# Reshaping a minibinder against a bacterial adhesin

The target is an adhesin from Pseudomonadota, or possibly one domain of it: MQQNANKISSLDQKLKRGLATQAALNGLFQPYNVGKMNLSVAVGGYESQSALAIGSGYRFNDKLAVKMGVAFSVNGGGTAYNVGANYEF

The starting binder has 88 residues: DEIVLSFEFESEEETIAELEEKAGDDVDDIMDEIEKYIPDPEDARMVRNILDETLEALLEAGGEIVRVEKTIDEDERSLTLNVYLESN

Predicted structure:
Amino acid sequence: MQQNANKISSLDQKLKRGLATQAALNGLFQPYNVGKMNLSVAVGGYESQSALAIGSGYRFNDKLAVKMGVAFSVNGGGTAYNVGANYEF
Amino acid sequence: DEIVLSFEFESEEETIAELEEKAGDDVDDIMDEIEKYIPDPEDARMVRNILDETLEALLEAGGEIVRVEKTIDEDERSLTLNVYLESN
Repeated sequence: MQQNANKISSLDQKLKRGLATQAALNGLFQPYNVGKMNLSVAVGGYESQSALAIGSGYRFNDKLAVKMGVAFSVNGGGTAYNVGANYEF
Repeated sequence: DEIVLSFEFESEEETIAELEEKAGDDVDDIMDEIEKYIPDPEDARMVRNILDETLEALLEAGGEIVRVEKTIDEDERSLTLNVYLESN
């Protein structure tokens, strides 16, 4: 009984940290200008969990940009990453 | 009009080699489905190559894919693909 309660609490904290890091990643900006690299930072949170994200992207032309970022839970533990692409047609 | 589609990629615990192959296959499946929205085949190939190489590198570093999002906005004429990974 006690071991199961501890496992449930640990999984709950891991999930909340994951949600906070994804929220932080969602706050990062995509690159706007062709031929320029950007750098952005964002903070995300979920309930009592907070995360900080930093990311960079590059716009190759009017249609195509990529970005990537990393987020860290400020409460320790997890690291989350994102890689994405945007195409405008 | 295309409705914005979102779906979750669920990965189960497997060996790292199996996870890398599975994750790469899932991205290829997603790209095969959305290539019809990228009219220039050279642009489509570039997106696929960047995603495949980046995901392979992140998986080799110990990352685990936890979510894949595909968003199509016909009014803005925009397609966005996002892959989210976590490491333990």

The binder's second strand pairs with the target strand running from Thr79 toward Phe89. Its second helix lies across target Phe60, Leu64, Val66, Tyr81 and Val83, and the preceding loop meets target Tyr87. A target helix contributes Gln22, Leu25 and Asn26.

All structures and outcomes here are computed predictions, plausible but unconfirmed by measurement. Each variant mutates the working design, the best binder so far, and is compared with it.

## The paired strands and their flanks

The first variant combines p.Phe9Lys and p.Ser78Thr. Phe9 has no steady target contact, while Ser78 hydrogen-bonds to target Asn86. The pair outperforms the start in silico and becomes the working design. Thr78 only grazes the target, but binder Leu79 gains packing against target Phe89 while losing a hydrogen bond, and binder Tyr84 reaches target Gln22. Closer packing may explain the gain, though neither mutation is isolated.

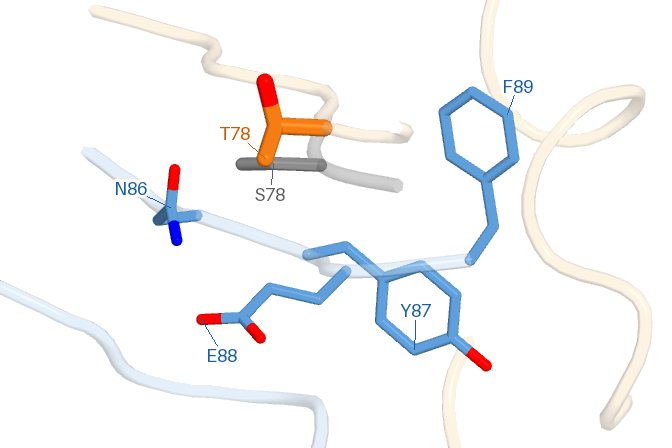
Mutation p.Ser78Thr beside target Asn86 to Phe89, with the old side chain gray, the new one orange and target residues blue. Dashes in these pictures mark polar contacts in a single prediction; some don't hold up in repeat predictions, and the text doesn't count them.

Next come p.Ile38Ala, p.Tyr84Gln and p.Leu85Ala. Ile38 rests on target Tyr87, Leu85 on target Tyr81, and Tyr84 meets target Gln22, Leu25, Asn26 and Asn82. The predicted effect is negative. Gln84 makes only a hydrogen bond to target Gln22, and Ala85 retains only backbone pairing, suggesting that the smaller side chains bury too little surface.

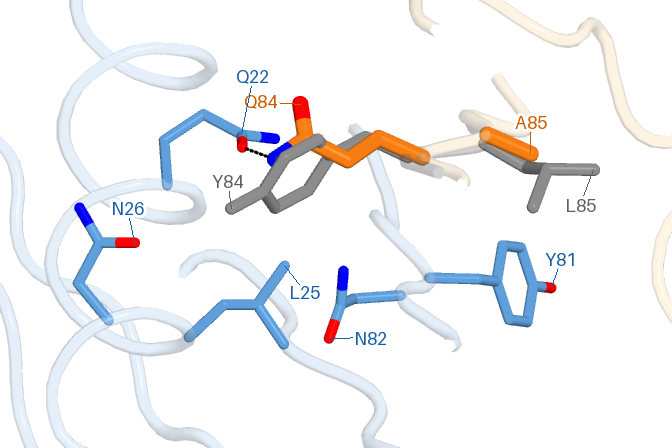
Mutations p.Tyr84Gln and p.Leu85Ala with target Gln22, Leu25, Asn26, Tyr81 and Asn82.

Mutations p.Tyr37Met and p.Arg77Ala replace two side chains lying against target Phe89. This variant underperforms badly in silico. It cannot be placed reliably on the target, perhaps because that terminal ring loses its cover.

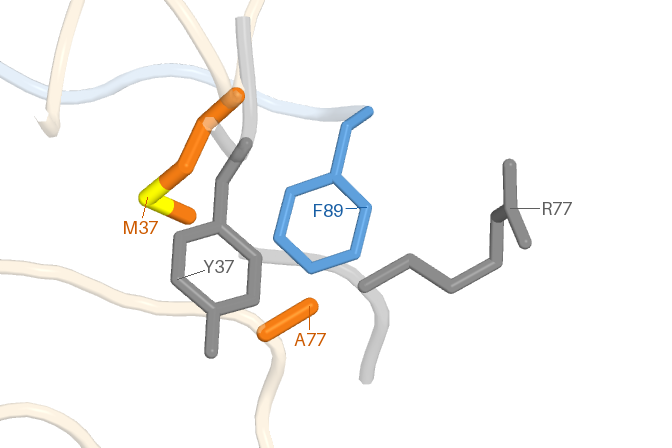
Mutations p.Arg77Ala and p.Tyr37Met near target Phe89, overlaid on the earlier pose.

In mid-strand, p.Leu81Val and p.Asn82Thr alter a backbone partner of target Ala85 and a hydrogen-bond partner of target Asn82, respectively. They are computed to be unfavorable. Val81 still pairs, but Thr82 offers only packing, and binder Val83 also loses its bond to target Asn82. The missing polar contacts may be responsible.

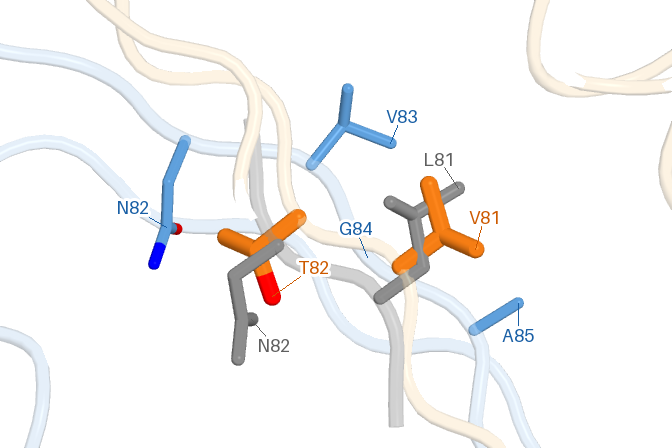
Mutations p.Leu81Val and p.Asn82Thr opposite target Asn82 to Ala85.

Another variant joins p.Leu55Arg, at a helix residue touching target Val83, with p.Leu81Phe, opposite target Ala85. It is predicted to weaken binding. Phe81 keeps the backbone pairing, but Arg55 finds no steady partner and binder Leu58 leaves target Tyr81. A charge probably suits this nonpolar patch poorly, although the added ring could contribute.

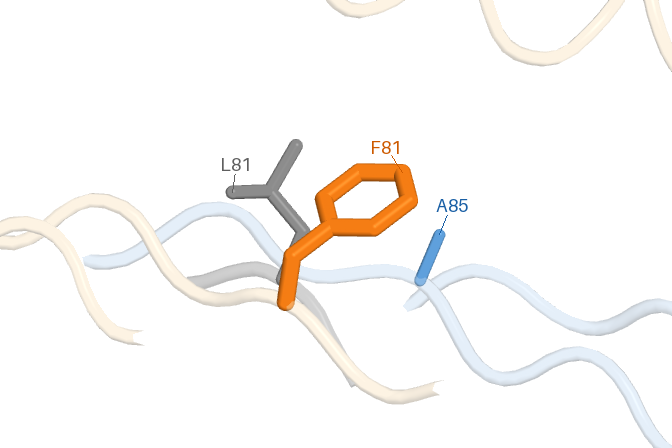
Mutation p.Leu81Phe opposite target Ala85.

With p.Arg67Ile and p.Leu79Ile, the contacts concerned are a hydrogen bond to target Gln22 and packing against target Tyr87 and Phe89, respectively. The pair is predicted to be harmless but brings no gain, so it is not kept. Ile79 preserves leucine's contacts. The Gln22 bond and some helix packing against target Phe60 and Val83 disappear, apparently at little cost.

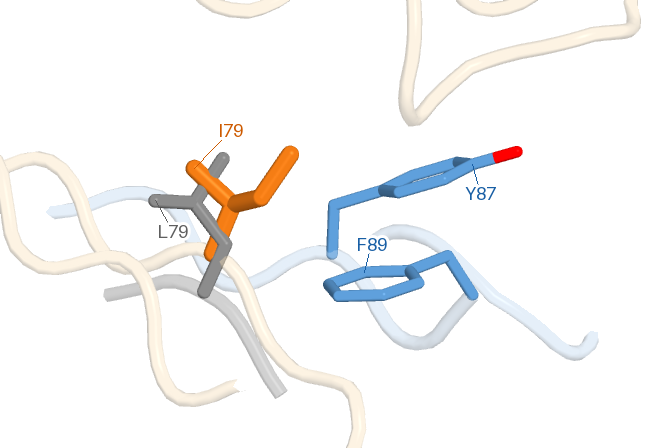
Mutation p.Leu79Ile with target Tyr87 and Phe89.

## The helix face and the strand beside it

The next variant carries p.Thr54Tyr, p.Glu86Pro and p.Asn88Leu. Thr54 touches target Val83, Glu86 touches target Ala80, and Asn88 brushes target Gly78. It underperforms in silico. Tyr54 keeps that packing, but Pro86 loses contact and binder Ser87 no longer pairs with target Thr79. Proline's constrained backbone may fray the strand's end.

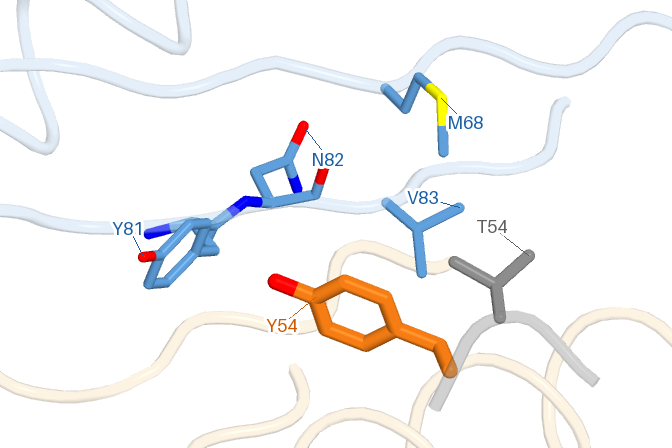
Mutation p.Thr54Tyr among target Met68, Tyr81, Asn82 and Val83.

Now consider p.Glu20Arg, p.Pro39Leu and p.Leu51Phe. Glu20 makes no lasting contact, Pro39 lies against target Tyr87, and Leu51 against target Val83. The predicted effect is positive, and all three enter the working design. Phe51 spreads across target Val83, Gly84 and Ala85, where small residues plausibly leave room for a ring. Leu39, which has the backbone NH that proline lacks, forms a backbone hydrogen bond to target Tyr87. Either change could underlie the gain.

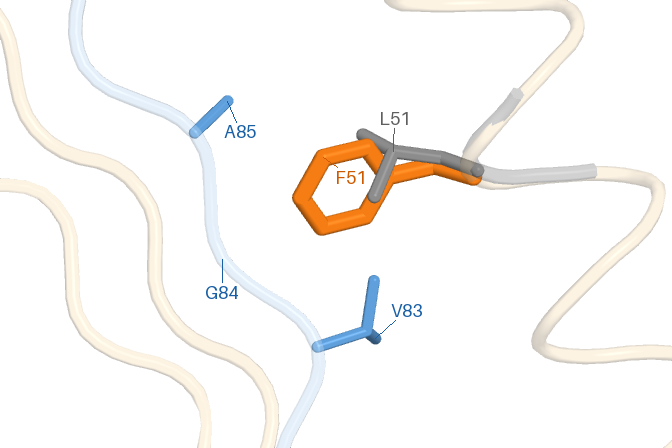
Mutation p.Leu51Phe over target Val83, Gly84 and Ala85.

Mutations p.Leu5Asp and p.Leu81Ala replace a leucine without steady target contact and one paired with target Ala85. The computed effect is neutral, and the working design stays. Ala81 maintains the pairing, suggesting that this position contributes mainly its backbone.

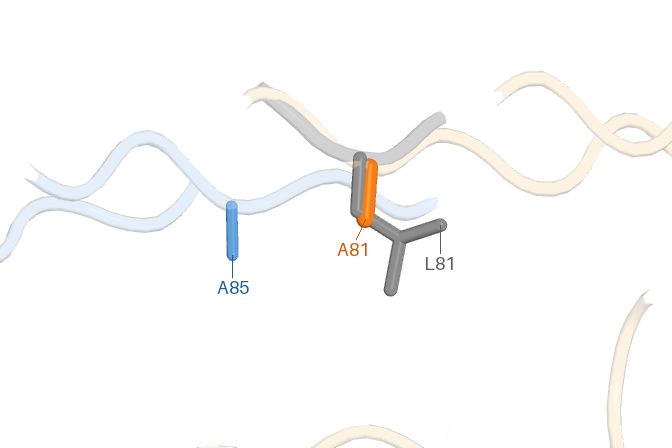
Mutation p.Leu81Ala opposite target Ala85.

In p.Leu55Ile with p.Thr78Trp, both old residues make only glancing contact, Leu55 with target Val83 and Thr78 with target Asn86 to Phe89. The combination is predicted to strengthen binding and becomes the working design. Ile55 remains marginal, whereas Trp78 lies against target Glu88, and binder Thr80 trades its hydrogen bond to target Asn86 for packing. The broad indole seems the likelier contributor, though it is not tested alone.

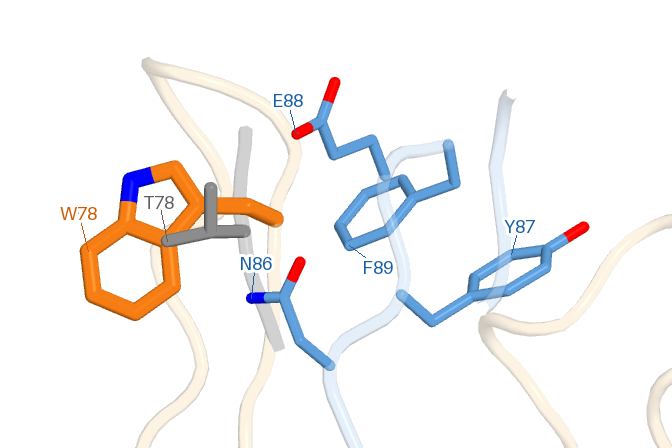
Mutation p.Thr78Trp beside target Asn86 to Phe89.

Mutations p.Ile38Gly, p.Tyr84Glu and p.Ser87Pro follow. Ile38 contacts target Tyr87, Tyr84 meets the target helix, and Ser87 pairs with target Thr79. Together they are computed to be strongly unfavorable. No dependable complex emerges, plausibly because two packing groups vanish while proline removes a backbone donor.

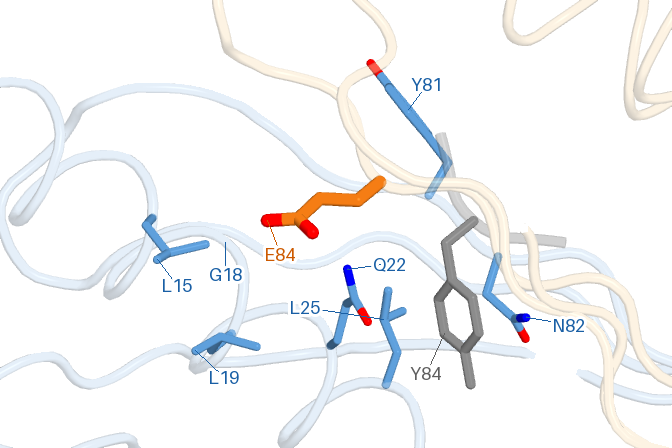
Mutation p.Tyr84Glu near target Gln22, Leu25 and Asn82, overlaid on the earlier pose.

The pair p.Thr54Gly and p.Val83Arg changes a helix residue touching target Met68 and Val83, and a strand residue whose backbone bonds to target Asn82 and Val83. The predicted effect is sharply negative. The binder's placement becomes uncertain. Glycine may loosen the helix, and arginine may fit poorly in a valine's space.

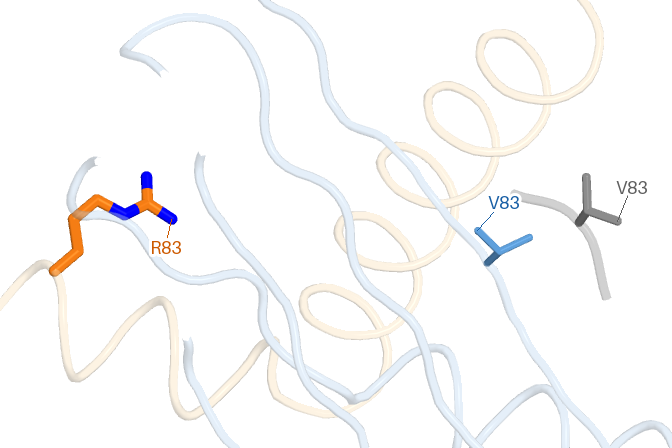
Binder mutation p.Val83Arg opposite target Val83, overlaid on the earlier pose.

## The loop region and the strand ends

One variant combines p.Tyr37His, p.Leu39Pro and p.Ile50Leu. Tyr37 touches target Phe89, Leu39 bonds to target Tyr87, and Ile50 sits against target Phe60 and Val66. It is predicted to be harmful. His37 keeps its partner, Pro39 exchanges the hydrogen bond for packing, and Leu50 shifts from target Phe60 toward Met68 and Val83. The lost bond or the shifted packing could account for this.

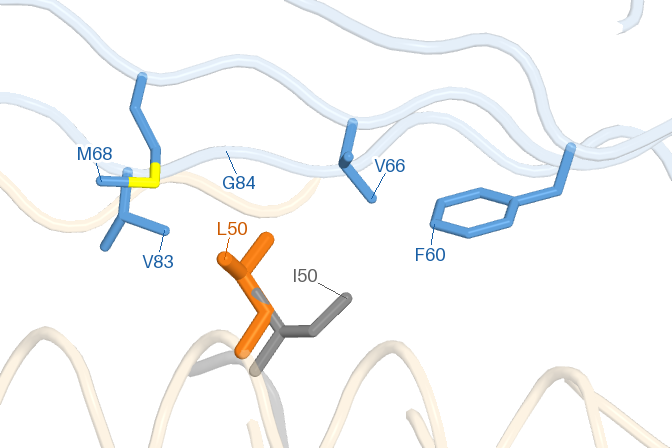
Mutation p.Ile50Leu among target Phe60, Val66, Met68 and Val83.

Mutations p.Trp78Thr and p.Leu85Phe act at opposite ends of the strand, where the old residues contact target Glu88 and Tyr81. This variant underperforms by a wide margin in silico. Phe85 keeps leucine's contacts, Thr78 merely skims the target, and binder Thr54 loses target Met68. Removing the indole probably matters, but the contacts do not fully explain so large a drop.

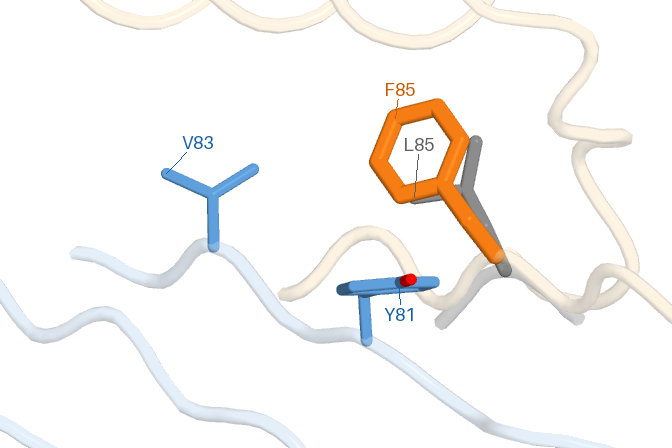
Mutation p.Leu85Phe with target Tyr81 and Val83.

Next are p.Ile38Leu, p.Asp40Gly and p.Leu81Gly. Ile38 leans on target Tyr87, Asp40 grazes it, and Leu81 pairs with target Ala85. Binding is predicted to weaken greatly, and no trustworthy arrangement is found. Since alanine is tolerated at binder position 81, added backbone flexibility is a likelier cause than losing that leucine's bulk.

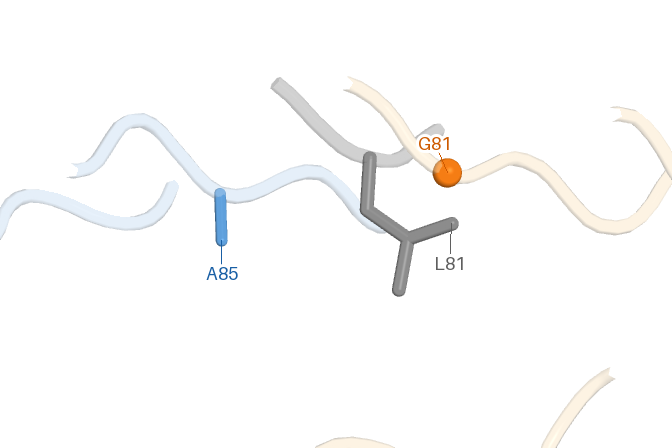
Mutation p.Leu81Gly opposite target Ala85, overlaid on the earlier pose.

Another set comprises p.Asp43Trp, p.Glu74Ile and p.Thr80Ser. Asp43 hydrogen-bonds to target Asn61 and touches target Leu64 and Tyr87, Glu74 brushes target Phe89, and Thr80 meets target Asn86. The set is predicted to be very harmful. The model settles on no clear complex, possibly because tryptophan crowds a site fitted to a short polar residue.

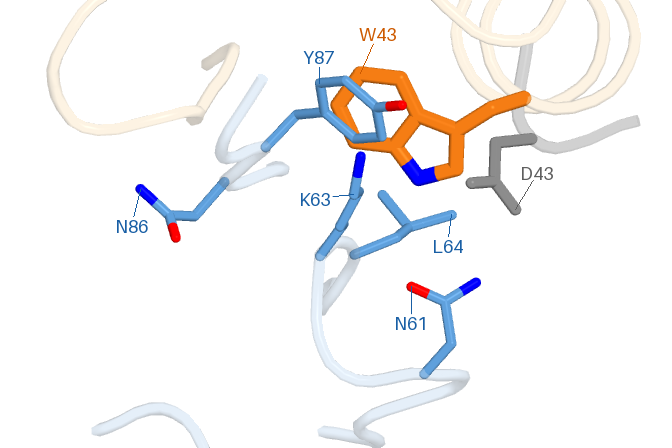
Mutation p.Asp43Trp near target Asn61, Leu64 and Tyr87, overlaid on the earlier pose.

With p.Ile38Met and p.Tyr84Gln, the residues facing target Tyr87 and the target helix change again. The result is computed to be highly unfavorable, with no reliable binding geometry. Losing the tyrosine ring is a plausible cause, but every replacement of binder Tyr84 accompanies one of Ile38, so their effects cannot be separated.

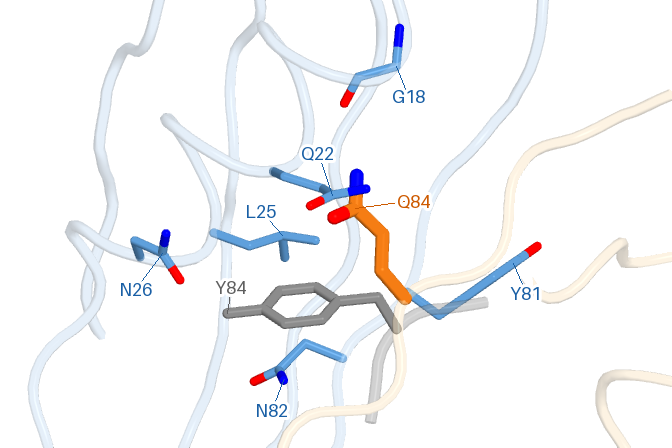
Mutation p.Tyr84Gln near target Gln22, Leu25 and Asn26, overlaid on the earlier pose.

Mutations p.Leu58Phe, p.Arg77Trp and p.Trp78Phe replace residues touching target Tyr81, Phe89 and Glu88, respectively. Arg77 also hydrogen-bonds to the backbone of target Phe89. The predicted effect is strongly negative, and the docking is uncertain. Tryptophan may be unable to reproduce arginine's flexible, polar reach, though the other mutations could share the cost.

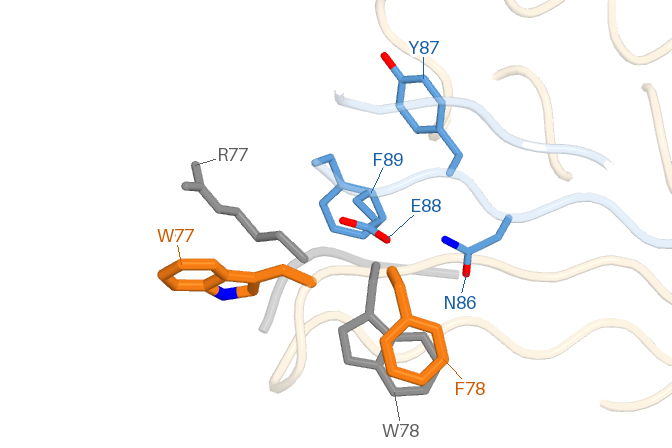
Mutations p.Arg77Trp and p.Trp78Phe beside target Asn86 to Phe89.

In p.Tyr37Phe, p.Ile38Ala and p.Trp78Thr, the old side chains contact target Phe89, Tyr87 and Glu88, respectively. The variant underperforms severely in silico. Phe37 moves to target Tyr87, Ala38 and Thr78 scarcely reach the target, and binder Asp43 and Leu79 lose packing there too. The target's terminal segment is probably left too exposed.

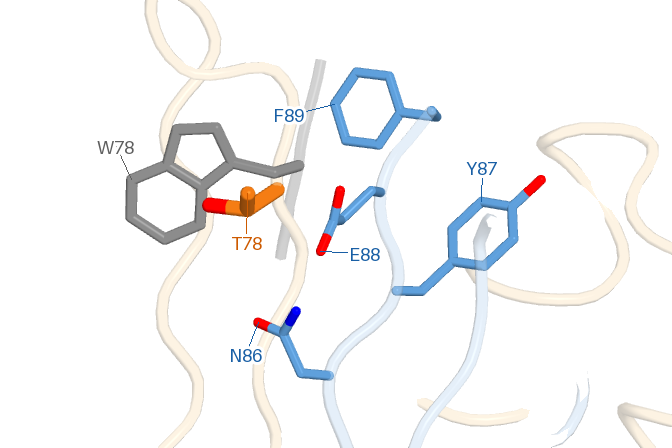
Mutation p.Trp78Thr beside target Asn86 to Phe89.

## The whole interface

The best design carries p.Phe9Lys, p.Glu20Arg, p.Pro39Leu, p.Leu51Phe, p.Leu55Ile and p.Ser78Trp, and far outperforms the start in silico. Its sequence is: DEIVLSFEKESEEETIAELREKAGDDVDDIMDEIEKYILDPEDARMVRNIFDETIEALLEAGGEIVRVEKTIDEDERWLTLNVYLESN

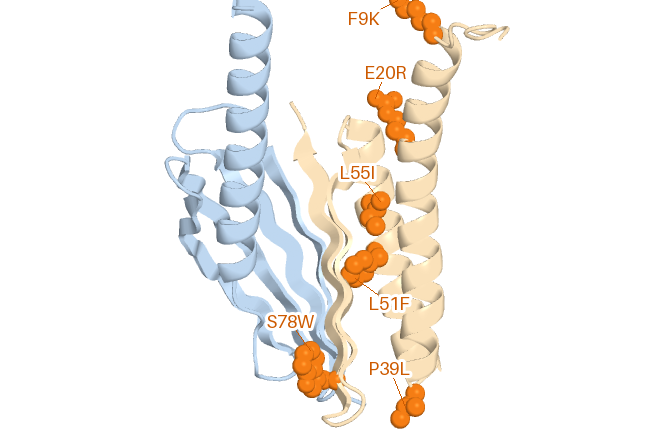
The final complex, with the target pale blue, the binder pale orange and side chains differing from the start as orange spheres.

The predictions favor a binder strand that pairs with the target from binder position 77 through 87. Along it, they favor Arg77 against target Phe89, a broad ring at 78 against target Glu88, leucine or isoleucine at 79, a hydrogen-bonding side chain at 82, Tyr84 against the target helix, and leucine at 85.

Elsewhere on the binder, they favor Tyr37, Ile38, a backbone donor at 39 and a short polar residue at 43 around target Tyr87 and Phe89. A largely nonpolar helix face, including Ile50 and an aromatic at 51, covers the target's sheet. Binder Arg67 appears dispensable, and position 81 accepts alanine.

The predictions disfavor proline or glycine in the pairing strand, charges at binder positions 55, 83 and 84, and smaller side chains around the target's terminal residues. Because the mutations come in groups, each of these preferences remains an inference.